User: The target is UPF0145 protein MJ1413 from Methanocaldococcus jannaschii.

Target sequence: MGGMITTTTPYIEGKKIIKYLGFVHGVASVYVTVKYYEDVKDAYERALRESEDTALIRMVDNAKKLGANAIIGINSNYAMVGEKGDMIMVGIYGTAVVVEEDG

Starting nanobody, numbered sequentially: QVQLVESGGGMVQPGGSLRLSCAASGFTFDDYSMSWVRRAPGKGPEWVSWISLSGHETIYADSVKGRFTISRDNAKNTLYLQMNSLKPEDTALYYCAREYTWSYEYDHWGQGTQVTVSS

Backbone model:
């Protein structure tokens, strides 16, 4: 939270970009662990969500260190990794910017 | 429906410790990552720490690294913040916040618990 606007679009309606701070990303990987009370689909989806959440906050933290108040053009990549294909890796990236009201 | 209730705040001397708790109800707690956020007098909100939905990953603001430890007990629907080596600049109203996973925003907040660090 903390005032960081995140979007997949190249701009934010009603704001103008006053500074481009550069490429930022966050990466995370999580082992898939299946609990006895759930089916395998649920375990993969839970691991994916944890990896996404972790990658996202890492990217936001990196953008804050550059002085950004927004990240535009966000995209993500996913991979199954590990020797047994039992890890989900997520990379999230975007462009850190400073925006202000347009007008 | 969604409720987050912070507790454990109080007045302590510099160097002291406090443990904050956040009791969650009205949602599936272990489906959400969680954060602690604080508001010092005369300042806007400052993110303090974040924990992943499983509790396996944590991230801290530089100002609290090494002194604060975030944790969660998913069986008890409770989030914690152990605060050690407290400083006067840690004086603030502390909130637990639920992360909304499709965007980096908090969608629900508690009412906060006051931490005051003074001689």
């Amino acid at each position: 939270m903390g005032g960081m606007i995140t979007t997949t679009t190249p701009y934010i309606e009603g704001k103008k970009i006053i500074k481009y701070l550069g490429f930022v990303h966050g990466v995370a990987s999580v082992y898939v662990t299946v609990k006895y009370y759930e089916d395998v689909k649920d375990a993969y989806e839970r691991a994916l969500r944890e990896s996404e959440d972790t990658a996202l906050i890492r990217m936001v933290d990196n953008a804050k260190k550059l002085g950004a108040n927004a990240i535009i053009g966000i995209n993500s990549n996913y991979a199954m990794v590990g020797e047994k294909g039992d890890m989900i890796m997520v990379g999230i990236y975007g462009t850190a910017v400073v925006v202000e009201e347009d007008g | 429906q969604v409720q987050l209730v912070e507790s454990g705040g109080g007045m302590v001397q510099p160097g002291g410790s406090l443990r904050l708790s956040c009791a969650a109800s009205g949602f599936t707690f272990d489906d959400y990552s969680m954060s602690w956020v604080r508001r010092a007098p005369g300042k806007g909100p400052e993110w303090v720490s974040w924990i992943s939905l499983s509790g396996h990953e944590t991230i801290y603001a530089d100002s609290v690294k090494g002194r604060f430890t975030i944790s969660r007990d998913n069986a008890k629907n409770t989030l914690y913040l152990q605060m050690n080596s407290l400083k006067p600049e840690d004086t603030a109203l502390y909130y637990c916040a639920r992360e909304y996973t499709w965007s980096y925003e908090y969608d629900h907040w508690g009412q906060g618990t006051q931490v005051t660090v003074s001689s």

Reply: All structures and binding effects discussed here are computed predictions rather than laboratory measurements.

User: What does S33Q in the binder's CDR1 do?

Reply: Predicted binding is much weaker. Ser33 only grazes the target's Asp53, and with glutamine the binder has no reliable pose. A longer side chain may not fit there. The starting design remains the running best.

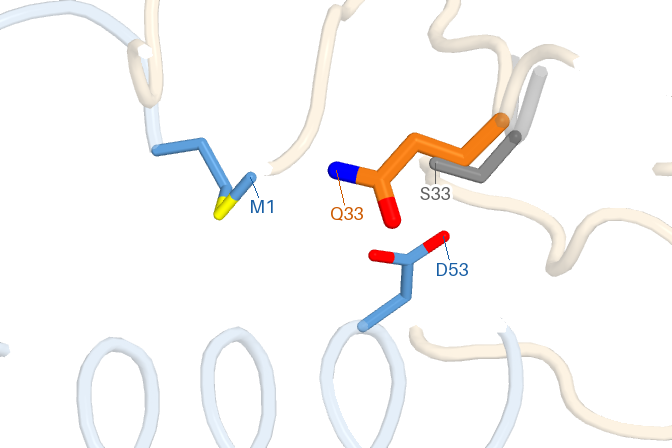
S33Q near target Met1 and Asp53, with the old side chain gray, the new one orange and target residues blue. Here and below, any dashes link polar atoms that lie close in one sampled model; only those that persist from model to model count as bonds in the text.

User: What about E99I in CDR3?

Reply: Predicted affinity is about the same, so Glu99 stays. Neither side chain makes a lasting contact with the target, and the contacts that shift elsewhere, mostly around the binder's Leu53, bring no net benefit.

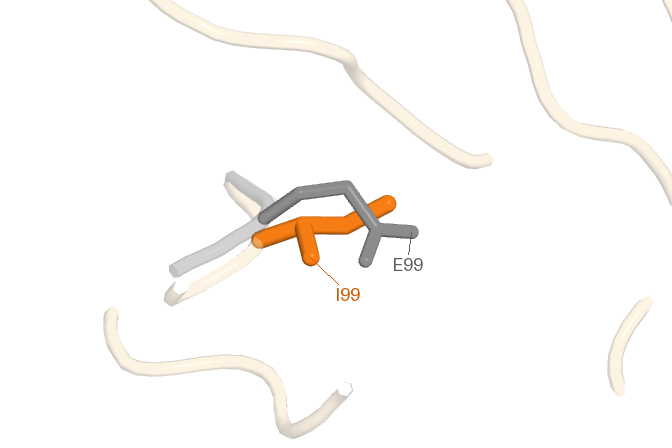
E99I, with no target residue close enough to be drawn.

User: And S103M, in the same loop?

Reply: It is predicted to be harmless but no help. Ser103 has no stable target partner, and methionine merely brushes target Thr6. Some packing appears elsewhere, against target Met1 and Asp61, but the mutation is not kept.

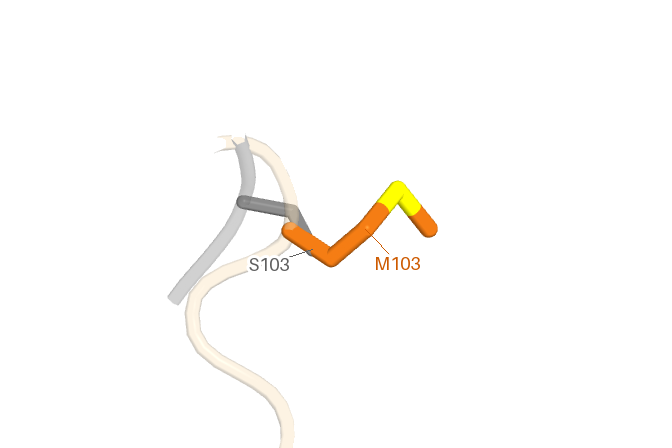
S103M, with no target residue within drawing range.

User: How does E99F fare?

Reply: This variant is a better predicted binder and becomes the running best. Where glutamate had no steady partner, Phe99 rests against Asp53 and Ile57 on a target helix, and the binder's Thr101 gains a hydrogen bond to that aspartate. Since isoleucine made no difference, the ring's reach or shape probably matters more than hydrophobicity alone.

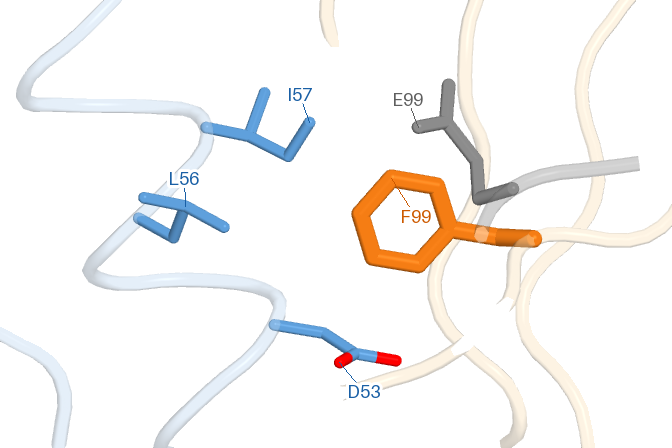
E99F with target Asp53, Leu56 and Ile57.

User: What happens with E57Y/W102V, in CDR2 and CDR3?

Reply: The predicted effect is neutral, and neither mutation is carried forward. Tyr57 gives up glutamate's salt bridge to target Arg58, but keeps contact with Thr54, adds packing against Val30 and Glu50, and hydrogen-bonds to the Ser29 backbone. Val102 loses tryptophan's faint contacts with target Glu52 and Tyr78, and the binder's Ser54 and Thr101 lose hydrogen bonding. Gains and losses may cancel.

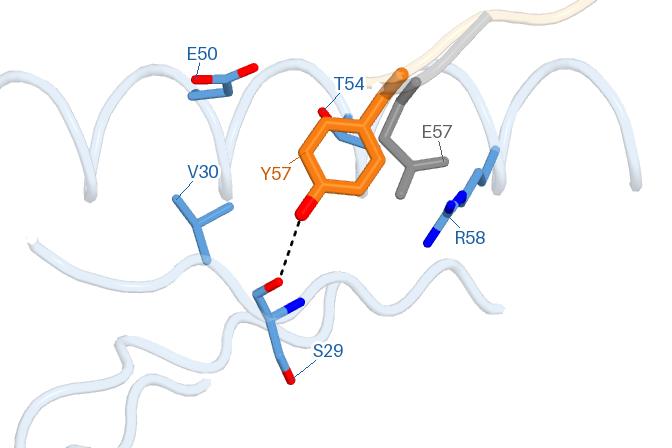
E57Y with target Ser29, Val30, Glu50, Thr54 and Arg58.

User: What does S54H/E57D/Y104W do across those loops?

Reply: Predicted affinity decreases sharply, so the running best stands. His54 hydrogen-bonds to target Glu50, but the backbone bond that serine made is gone, as is the bond from the binder's Ser52. Asp57 keeps the salt bridge to target Arg58 while bringing its negative charge near Glu50. Trp104 trades tyrosine's contacts with target Met1 and Val60 for Thr6, retaining Leu56. Disruption around Glu50 is a plausible cause, though this step cannot single out a mutation.

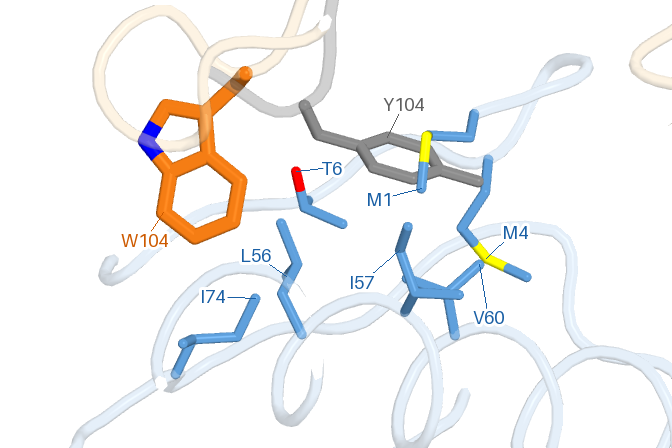
Y104W with target residues including Met1, Thr6, Leu56 and Val60.

User: And D30E/L53S/E57D, in CDR1 and CDR2?

Reply: The predicted effect is slightly positive, and all three enter the running best. Glu30 preserves aspartate's salt bridge to target Lys35. Ser53 replaces leucine's packing against target Arg46, Arg49 and Glu50 with a hydrogen bond to Glu50, which may suit so charged a patch. Asp57 again pairs with target Arg58 while lying near Glu50. The binder's Ser54 and Tyr104 lose hydrogen bonds involving backbone atoms, and the small net gain cannot be assigned to any one mutation.

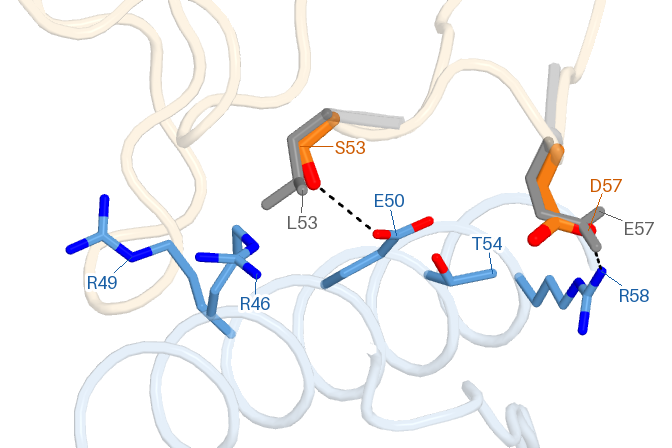
E57D and L53S with target Arg46, Arg49, Glu50, Thr54 and Arg58.

User: What about D31S in CDR1?

Reply: Predicted binding is essentially unchanged, and Asp31 stays. Aspartate skims target Arg46 and Arg49, whereas serine settles against Arg46. Meanwhile the binder's Glu30 swaps its salt bridge for a hydrogen bond to target Tyr37, and its Ser52 lets go of target Glu50, perhaps offsetting the new packing.

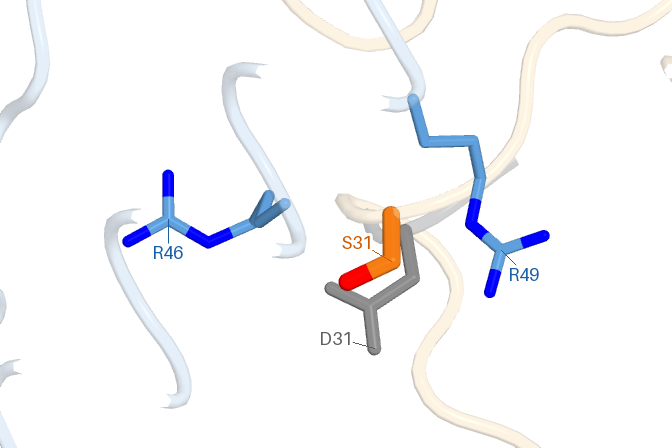
D31S with target Arg46 and Arg49.

User: How does S53I in CDR2 compare?

Reply: It is an equivalent predicted binder, so Ser53 is retained. Isoleucine drops the hydrogen bond to target Glu50 and lies against Arg46, Arg49 and Glu50, as leucine did. These long charged side chains offer both polar tips and carbon stems, which may explain why either kind of partner serves.

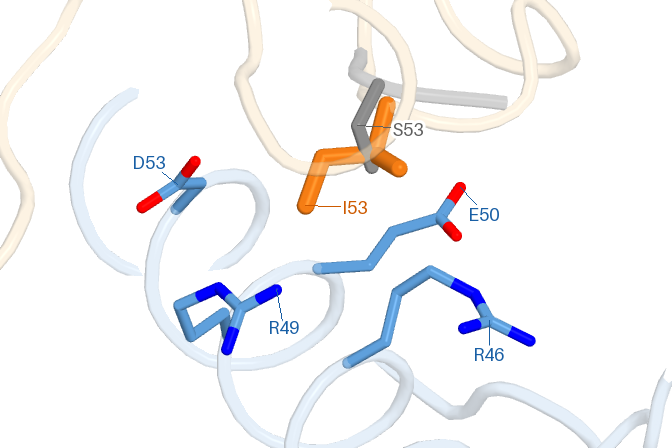
S53I with target Arg46, Arg49, Glu50 and Asp53.

User: What does W50Y do, also in CDR2?

Reply: Predicted affinity increases, and Tyr50 joins the running best. Like tryptophan, it covers target Asp53, Thr54 and Ile57, but it also hydrogen-bonds to the side chain and backbone of Thr54. The likely advantage is a well-placed hydroxyl added without sacrificing aromatic packing.

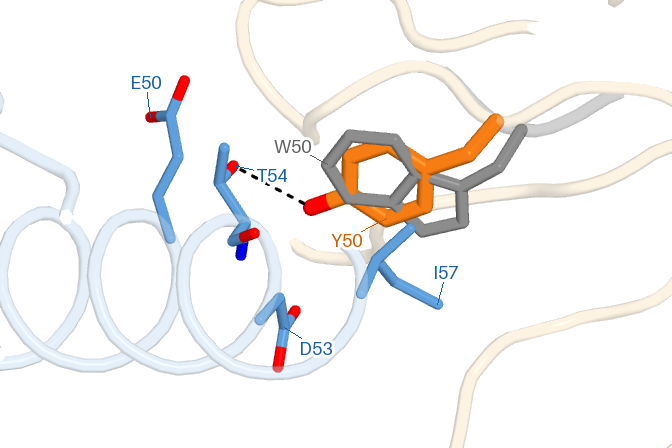
W50Y with target Glu50, Asp53, Thr54 and Ile57.

User: And D57R?

Reply: It is predicted to be very harmful and is not kept. Asp57 touches target Thr54 and forms a salt bridge with Arg58, whereas the arginine variant cannot be placed on the target with confidence. Repulsion from Arg58 is a reasonable inference. Losing the salt bridge seems insufficient by itself, because the variant with Tyr57 lost it at no net cost.

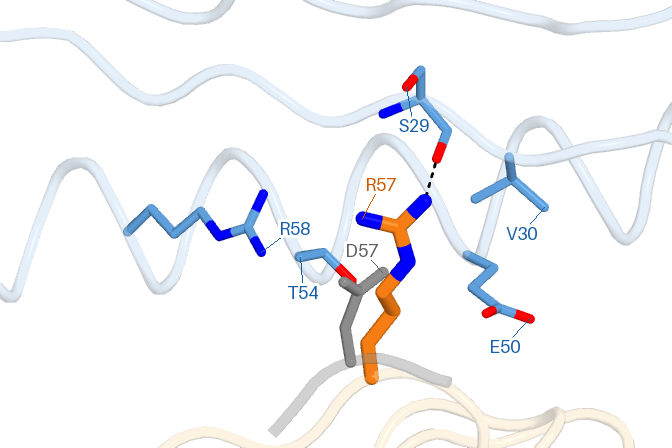
D57R with target Ser29, Val30, Glu50, Thr54 and Arg58.

User: What happens with S33E in CDR1?

Reply: The result is a far poorer predicted binder, so Ser33 stays. In the running best, this serine nestles against target Asp53 and hydrogen-bonds to it. With glutamate, no dependable pose emerges. Like charges may repel, but neutral glutamine also did badly, making size the likelier shared problem.

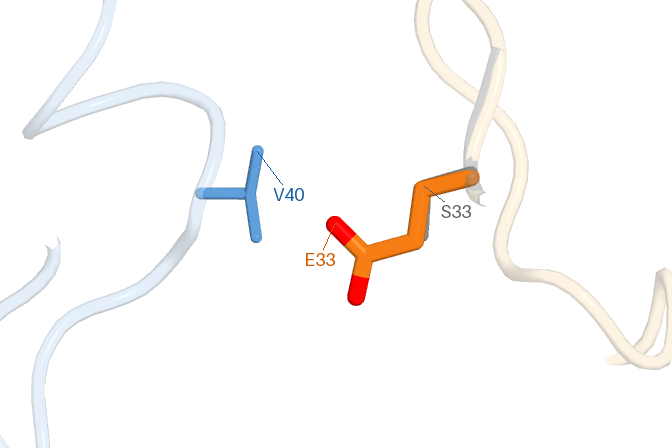
S33E with target Val40, the old binder laid onto the new pose.

User: What about W102F in CDR3?

Reply: Predicted affinity barely moves, and Trp102 remains. Tryptophan has no consistent contact in the running best, while phenylalanine leans on target Glu52. The binder's Thr101, however, loses its hydrogen bond to target Asp53, possibly evening things out.

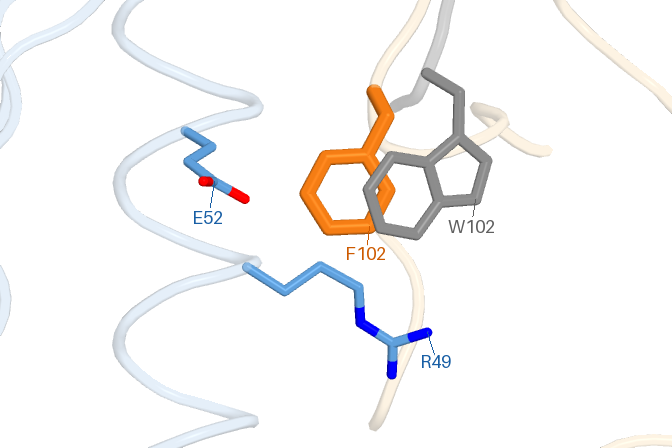
W102F with target Arg49 and Glu52.

User: And Y104W on its own?

Reply: Predicted binding is stronger, and the mutation is kept. In the running best, Tyr104 in CDR3 contacts only target Leu56. Tryptophan also reaches Thr6, Ile74 and Ile92, so its larger ring probably fills this mostly hydrophobic patch better. The binder's framework Trp47 gains contact with target Asp61 too.

Both Y104W and E57D have now appeared in improved variants. That points to S54H as the likely problem in the step that combined all three, although the surrounding sequence differed and S54H is never tested alone.

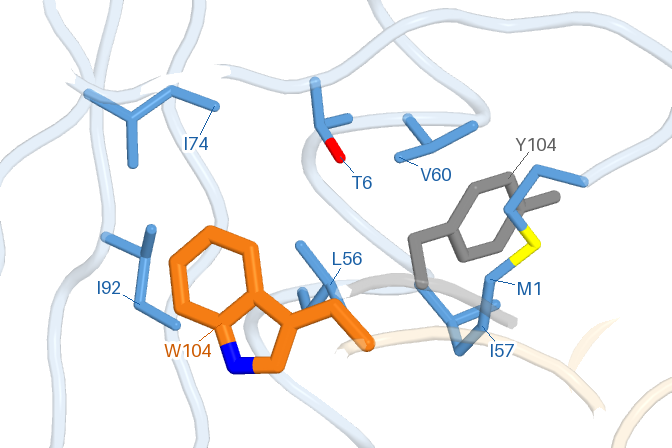
Y104W with target residues including Thr6, Leu56, Ile74 and Ile92.

User: Which design is best overall?

Reply: The one carrying D30E/W50Y/L53S/E57D/E99F/Y104W. It is a far better predicted binder than the start, with a confidently modelled interface.

Final sequence: QVQLVESGGGMVQPGGSLRLSCAASGFTFEDYSMSWVRRAPGKGPEWVSYISSSGHDTIYADSVKGRFTISRDNAKNTLYLQMNSLKPEDTALYYCARFYTWSWEYDHWGQGTQVTVSS

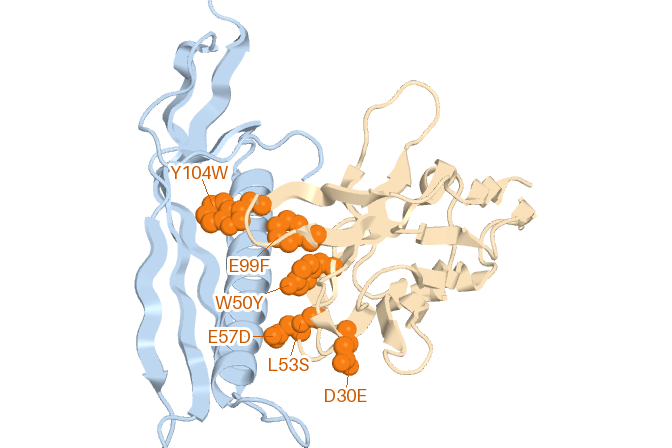
The final complex, with the target pale blue, the binder pale orange and the side chains that differ from the start as orange spheres.

User: What does this target want from a binder?

Reply: The predictions favor aromatic side chains against the target's helical face around Asp53, Thr54, Leu56 and Ile57. The binder's Phe99, Tyr50 and Trp104 each help as single mutations, apparently by reaching the helix, adding hydrogen bonds and covering the neighboring hydrophobic patch, respectively.

Around the target's acidic residues, they favor small hydrogen-bond donors: binder Ser33 and Thr101 for target Asp53, and binder Ser52 and Ser54 for target Glu50. Acidic side chains at binder positions 30, 57 and 62 pair with target Lys35, Arg58 and Lys65. Binder positions 31, 53, 102 and 103 tolerate the alternatives tried.

In the binder, the predictions argue against longer side chains at 33, a positive charge at 57 and, less certainly, histidine at 54.